A nanobody against a mycobacterial anti-sigma factor antagonist

The site considered here, on an anti-sigma factor antagonist from Mycobacteriaceae, poses a problem of mixed chemistry. Its strands carry acidic side chains and histidines among small and aliphatic residues, next to loops and a largely hydrophobic stretch of helix. A binder has to cover the nonpolar surface without leaving polar groups cut off from water and short of a partner.

The target sequence is: MRLLAVEHEAHDDVVIVSVKGDVDSSNVGELAAHLATALELASAQPIRPVVIDLQAVDFFGSAALNAVLDCHEDAKAGGTSIRLVADHDQVLRPIQVTELDRVFDIYPTFAAALQRRRQ

The starting nanobody is: EVQLVESGGGLVQPGGSLRLSCAASGFTDWGVYSYWVRQAPGKGLEWVSEIGGPLGITRYPDSVKGRFTISRDNAKNTLYLQMNSLRPEDTAVYYCAKLKDSGGDYYLDYRGQGTLVTVSS

Modelled complex:
Amino acid sequence: MRLLAVEHEAHDDVVIVSVKGDVDSSNVGELAAHLATALELASAQPIRPVVIDLQAVDFFGSAALNAVLDCHEDAKAGGTSIRLVADHDQVLRPIQVTELDRVFDIYPTFAAALQRRRQ
Amino acid sequence: EVQLVESGGGLVQPGGSLRLSCAASGFTDWGVYSYWVRQAPGKGLEWVSEIGGPLGITRYPDSVKGRFTISRDNAKNTLYLQMNSLRPEDTAVYYCAKLKDSGGDYYLDYRGQGTLVTVSS
Repeated sequence: MRLLAVEHEAHDDVVIVSVKGDVDSSNVGELAAHLATALELASAQPIRPVVIDLQAVDFFGSAALNAVLDCHEDAKAGGTSIRLVADHDQVLRPIQVTELDRVFDIYPTFAAALQRRRQ
Repeated sequence: EVQLVESGGGLVQPGGSLRLSCAASGFTDWGVYSYWVRQAPGKGLEWVSEIGGPLGITRYPDSVKGRFTISRDNAKNTLYLQMNSLRPEDTAVYYCAKLKDSGGDYYLDYRGQGTLVTVSS
């Protein structure tokens, strides 16, 4: 089991939440708190997306999926969006098995997740 | 104003090691992450490492994974690339960069003059 580390950081065009280690029901509250703070920052003017970098996650359980889904719904309500960064099975497989890949915007690289949307 | 100065390149035999440095000045916001990219003679730019986010998460393409290690000293505003087990195909000019993505292509905000790495017997 890898200990969870979560930090967030606000930038001019994005708010980043970085996640490392195992996310399970015993520690998901820490993730949820960082996501809530990141959304609050991202919803301030100028409104920015939240990028959730999951590239260093070793275990992504159902509690983690639910926390990210709640964040996705709260982001929509607040006029912003979330983007997930992952390209490894530990994260992608749980998302695919639950069919949340139809809900989440998932990017294989951090650079791809920063792509500006065309109008 | 912004300057990026790459150093540490040189001539090395296959299997050797080099450590590249990138000193940044006039630049207080790397943005969300930093890159090392390279350009082999007659080829386009290729990313070879990234480090980003508040936890300093790193990523590498398969071509260098396990051989290259990116690191960052935020207090010195300096980026490093440790290159081990070097191969002739690693021969290139190496640049540090702050990147923004545009439609799946890398867009370089800043880039220095680079440092040449030559791997040859």

All structures and binding effects described here are predicted by computation, and none has been measured in a laboratory. Residues are numbered sequentially along each chain, not by an antibody convention. Each round makes substitutions in the template, the best design so far, mostly in its binding loops, CDR1, CDR2 and CDR3.

Round 1 is Y33W/R59Y. The binder's Y33, in CDR1, lies against target F110 and A111 and hydrogen-bonds to their backbone. Its R59, in CDR2, touches target T109, hydrogen-bonds to Q55 and forms a salt bridge with D87. The prediction for Y33W/R59Y is reduced affinity. The variant has no reliable modelled placement. Losing the tyrosine hydroxyl or the arginine charge could each be responsible.

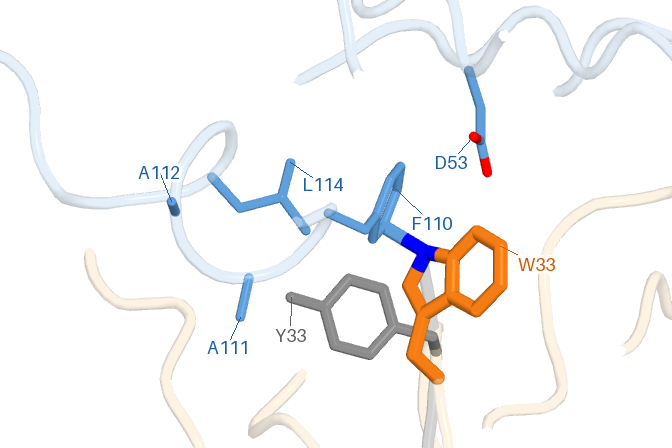
Y33W is shown near target D53, F110 and A111, with the old side chain gray, the new one orange and target residues blue. Only one of the repeated predictions is pictured each time, with dashes for its possible hydrogen bonds; the description keeps to bonds found in a majority of the models.

Round 2 is P54A, at a CDR2 proline that rests on target strand residues E7, H8, E9, I16 and S18. Compared with the template, the computed outcome is a loss. The bound arrangement is uncertain, but alanine plausibly covers less surface and leaves the loop more flexible than the proline ring does.

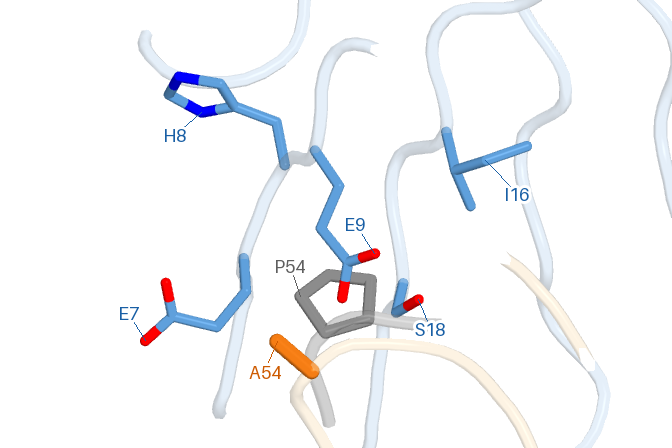
P54A is shown with target E7, H8, E9, I16 and S18.

Round 3 is L55F/I57H, both in CDR2. The leucine contacts target A5, E7, S18 and V19, and the isoleucine contacts target A56. L55F/I57H likely disfavors complex formation. No dependable structure emerges, so the effect of the bulkier phenylalanine cannot be separated from that of the more polar histidine.

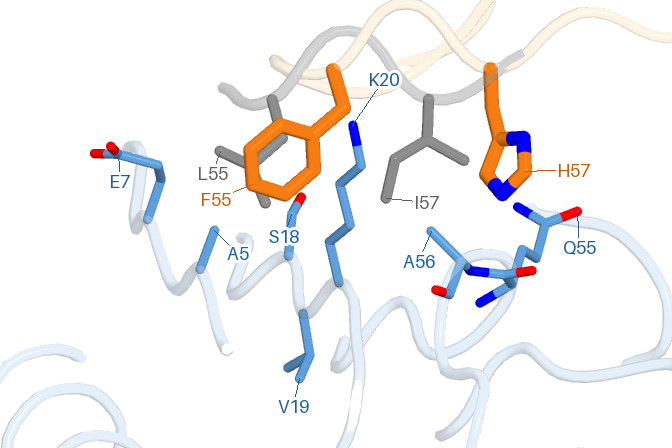
L55F/I57H is shown with target A5, E7, S18, V19 and A56.

Round 4 is G31V/I57P. The binder's G31, in CDR1, only grazes target H11, while its I57 sits against target A56. Placed in the template, the pair is predicted to shift binding unfavorably. Its contacts are unresolved. Both substitutions restrict the backbone, and either might distort its loop.

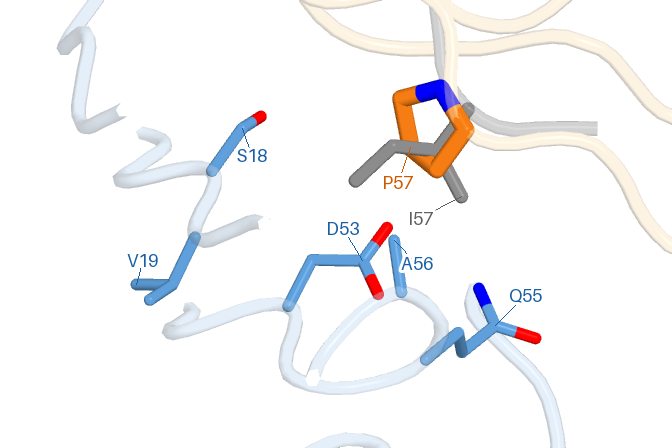
I57P is shown with target S18, D53, Q55 and A56.

Round 5 is I57L alone, changing the branching of the side chain that meets target A56. The variant's affinity probably stays level with the template, and the substitution is not kept. Leucine still touches A56, which suggests that either aliphatic shape can serve beside this target loop.

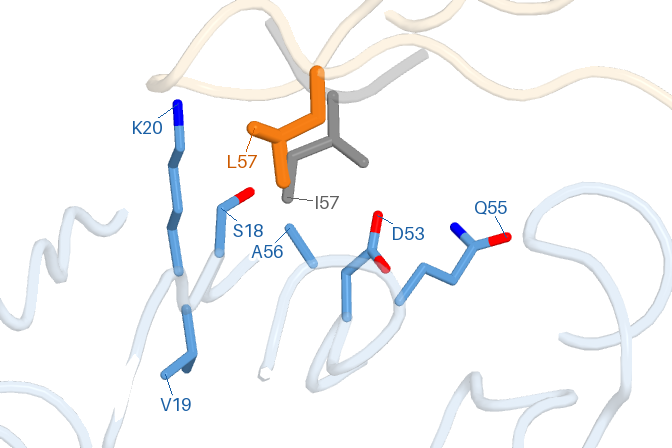
I57L is shown with target S18, D53, Q55 and A56.

Round 6 is G31S, at the glycine that brushes target H11. For this variant, the predicted strength of binding grows, and it becomes the template. The new serine hydrogen-bonds to target E9. A small hydroxyl-bearing side chain likely suits this spot because it gives the carboxylate a partner while needing little room.

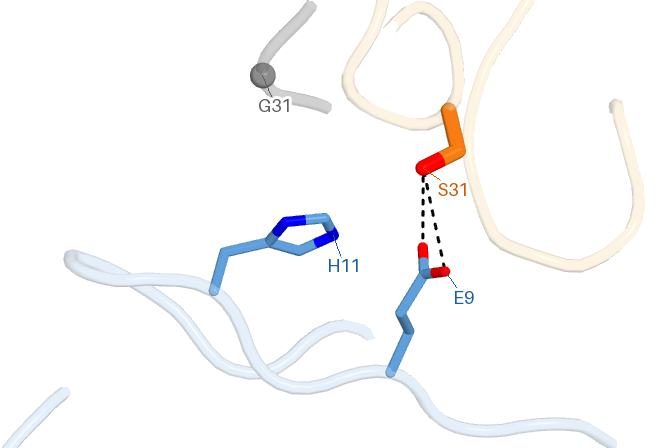
G31S is shown with target E9 and H11, the old binder overlaid on the new pose.

Round 7 is Y33F/I57L. In the current template, the binder's Y33 touches target F110 and hydrogen-bonds to target D53, and its I57 still meets A56. The pair is predicted to be strongly affinity-reducing, and the model cannot settle on a complex. Since I57L was neutral in the earlier template, suspicion falls on Y33F, which keeps the ring but removes the hydroxyl that partners D53.

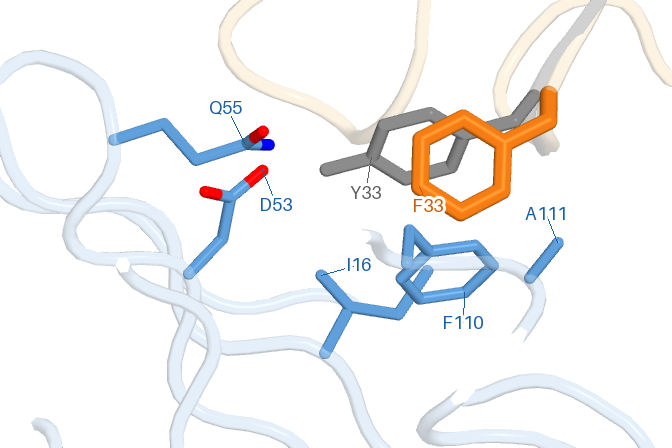
Y33F is shown with target I16, D53 and F110, the variant overlaid on the earlier design's pose.

Round 8 is P54S, at the proline lying across target E7, H8, E9, I16 and S18. Against the template, the modelled outcome is a large loss. There is no trustworthy structure to inspect. Serine and alanine both fall short here, so the likely explanation is the ring that both lack, with its packing surface and backbone constraint.

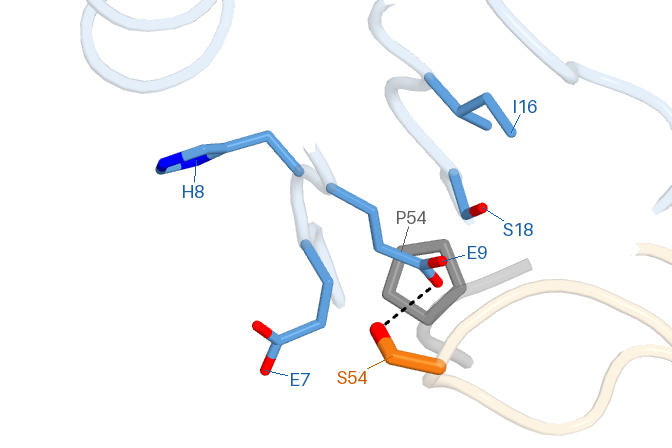
P54S is shown with target E7, H8, E9, I16 and S18.

Round 9 is V32H/L99I. The binder's V32, in CDR1, contacts target H11, and its L99, in CDR3, contacts F110 and A111 on the target helix. V32H/L99I likely favors complex formation, and both substitutions enter the template. The histidine lies against target H11 and F110 and hydrogen-bonds to D13, while the isoleucine keeps the helix contacts and adds L114. A close approach between like charges, binder D101 and target D13, also disappears. Histidine's polar ring seems suited to this mixed patch, but the credit cannot be assigned to either substitution.

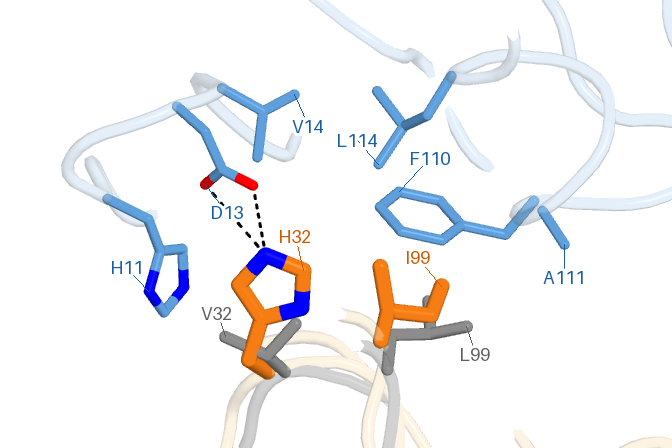
V32H/L99I is shown with target H11, D13, F110, A111 and L114.

Round 10 is G56D/I99L. The binder's G56, in CDR2, has no steady target contact, and its I99 touches target F110, A111 and L114. In the template, the pair is predicted to shift binding favorably, and both are carried forward. The restored leucine gives up L114, and the aspartate only skims target K20. Attraction to that lysine or a change in loop shape might help, but the contacts do not clearly explain the gain.

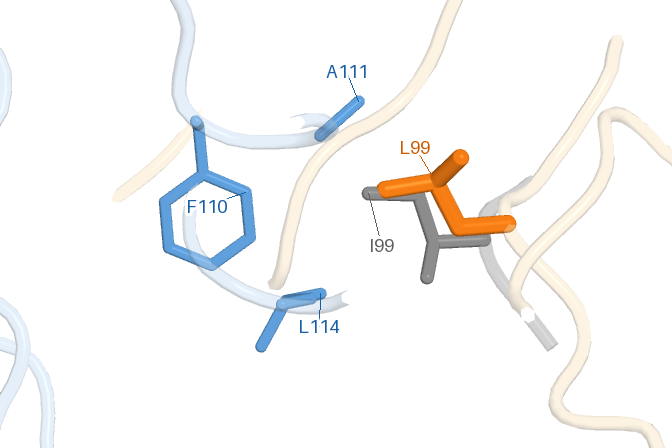
I99L is shown with target F110, A111 and L114.

Round 11 is E50Y/G53L, at CDR2 positions with only marginal contacts: E50 with target Q55 and F110, and G53 with target I16 and S18. The variant's affinity probably sinks far below the template's. It cannot be placed with confidence. Both side chains grow, so crowding is a reasonable guess, since light contact need not mean spare room.

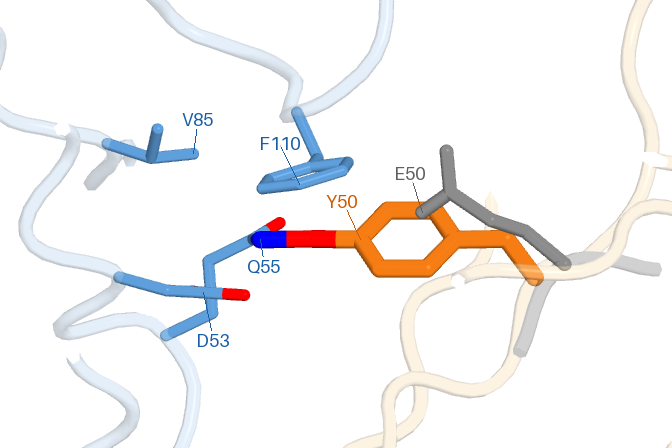
E50Y is shown with target D53, Q55, V85 and F110.

Round 12 is L55Y. The binder's leucine now nestles among target A5, V6, E7, S18, V19 and K20, with a backbone hydrogen bond to K20. For L55Y, the predicted strength of binding shrinks sharply. The geometry is unresolved, but a long, flat phenol may not fit where a branched aliphatic group does.

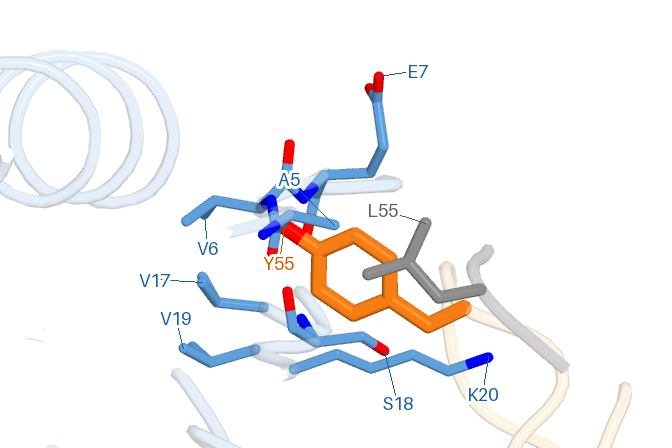
L55Y is shown with target A5, V6, E7, S18, V19 and K20, the variant overlaid on the earlier design's pose.

Round 13 is L55V, putting a shorter side chain against those same target strands. The computed verdict is affinity-reducing. Valine keeps target E7, S18 and K20, including the backbone hydrogen bond, but no longer reaches A5, V6 or V19. A new backbone hydrogen bond between binder G104 and target R116 apparently does not repay the lost packing.

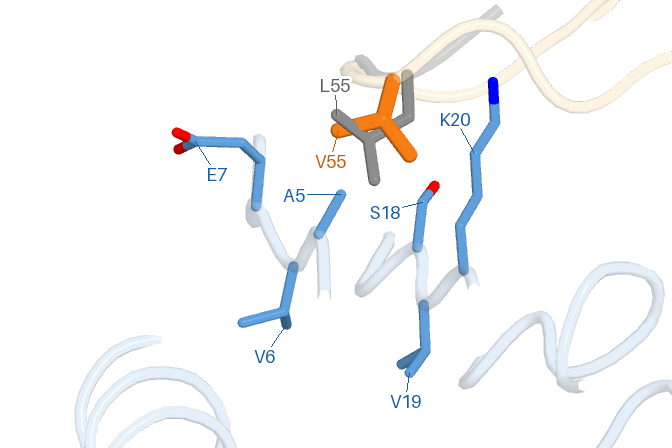
L55V is shown with target A5, V6, E7, S18, V19 and K20.

Round 14 is L55F alone, again replacing the leucine that spans the target strands around V6 and V19. Relative to the template, the predicted outcome is a large loss, with no well-defined complex. Phenylalanine has no hydroxyl, so the trouble it shares with tyrosine is probably the size and shape of the ring.

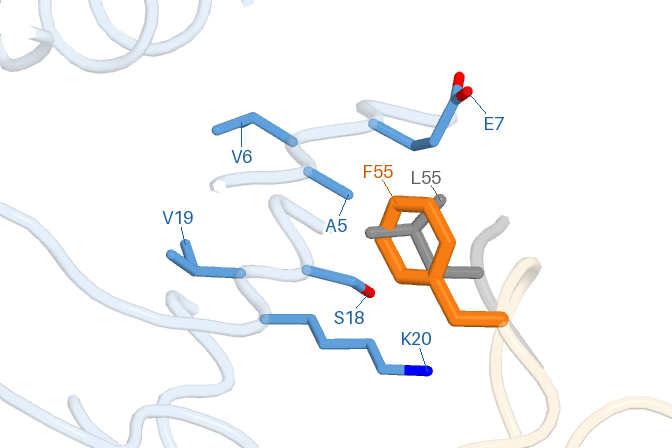
L55F is shown with target A5, V6, E7, S18, V19 and K20.

Round 15 is G53R/R59W. The binder's G53 lightly touches target I16 and S18, and its R59 now rests on target T109. The pair likely disfavors complex formation by a wide margin. Yet the new arginine forms a salt bridge with target E9 and a backbone hydrogen bond to S18, and the tryptophan keeps T109. Binder Y35 and W47 also gain contact with target A111, and binder E50 hydrogen-bonds to target Q55. In exchange, binder L55 loses target V6, binder L99 loses target F110, and binder Y106 loses its backbone hydrogen bond to target Q115. The nanobody seems to shift to accommodate the bulk, trading established contacts for less useful ones.

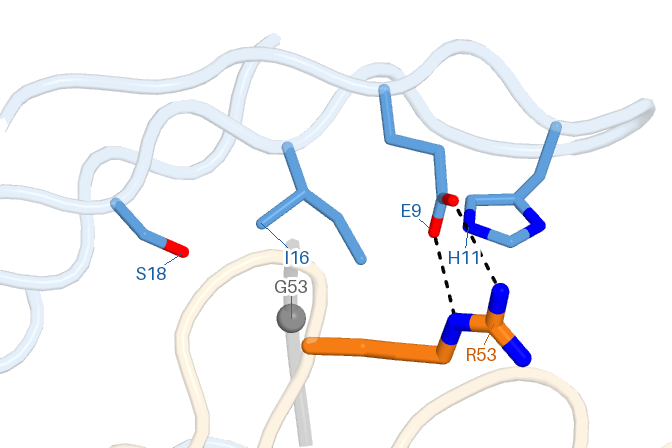
G53R is shown with target E9, H11, I16 and S18.

Round 16 is P54K/R59L, replacing the proline on target E7, H8, E9, I16 and S18 and the arginine on target T109. In the template, the pair is expected to shift binding very unfavorably. No convincing arrangement is found. The result fits the other proline replacements, even though lysine could complement the nearby glutamates, but R59L may contribute too.

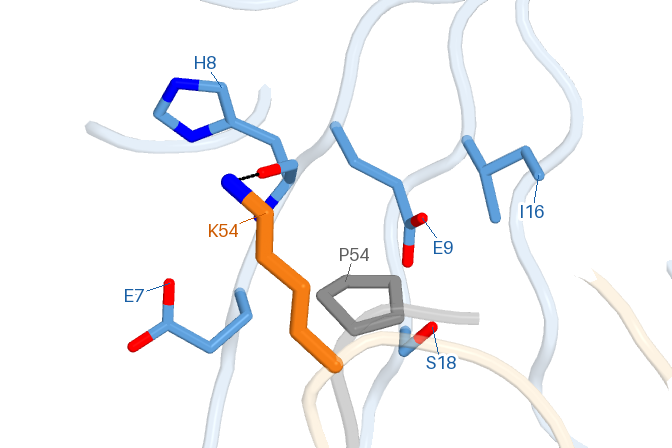
P54K is shown with target E7, H8, E9, I16 and S18.

Round 17 is Y33F/G53S. The binder's Y33 contacts target I16 and F110 and hydrogen-bonds to target D53, while its G53 just reaches target I16 and S18. The variant's affinity probably falls far below the template's, and its placement is uncertain. A lost bond to D53 would fit round 7, although crowding by the serine cannot be excluded.

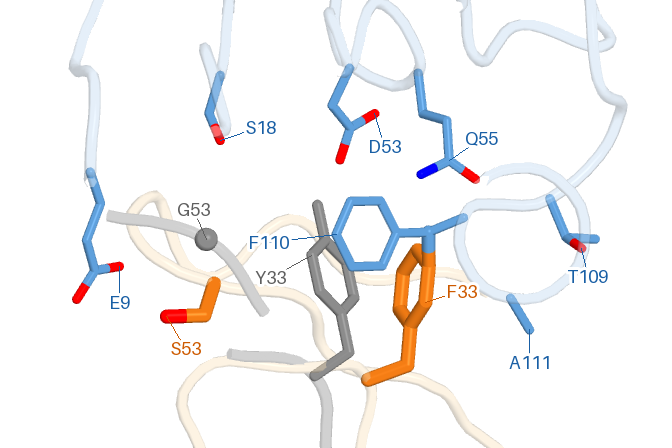
Y33F/G53S is shown with target E9, S18, D53 and F110.

The best design overall is the template from round 10. It differs from the start by G31S/V32H/G56D, with position 99 back at leucine, and is predicted to bind far better, through a confidently modelled interface.

Its sequence is: EVQLVESGGGLVQPGGSLRLSCAASGFTDWSHYSYWVRQAPGKGLEWVSEIGGPLDITRYPDSVKGRFTISRDNAKNTLYLQMNSLRPEDTAVYYCAKLKDSGGDYYLDYRGQGTLVTVSS

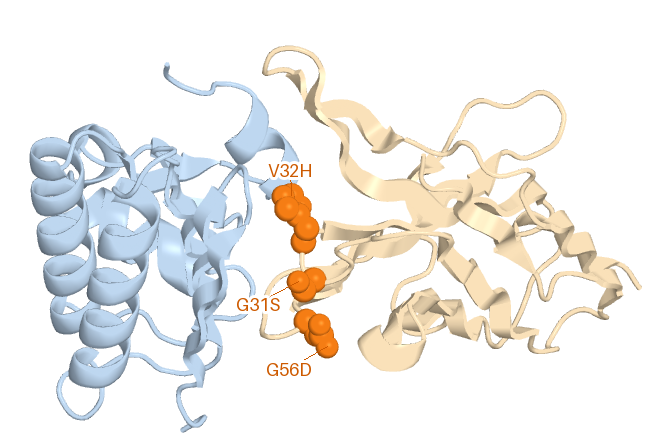
The whole final complex is shown with the target pale blue, the binder pale orange and the side chains that differ from the start as orange spheres.

Against this target, the predictions favor a closely fitted CDR2 on the strands. That means proline at binder position 54 and leucine at 55, where valine appears too short and aromatic rings too bulky. Position 57 accepts isoleucine or leucine beside target A56, and aspartate at 56 is compatible with nearby target K20, although its own contribution is not isolated.

In CDR1, they favor side chains that partner the target's polar groups: serine at 31 for E9, tyrosine at 33 for D53, and possibly histidine at 32, which lies against H11 and F110. Binder D29, never varied, adds a hydrogen bond to target H11. On the helix, an aliphatic residue at binder position 99 covers target F110 and A111, while binder Y106, also never varied, touches target L114 and hydrogen-bonds to D13 and Q115.

The predictions argue against replacing the binder's P54 or resizing its L55 and, on the weaker evidence of paired substitutions, against removing the Y33 hydroxyl or enlarging G53. They favor adding polar partners where the existing nonpolar fit stays intact.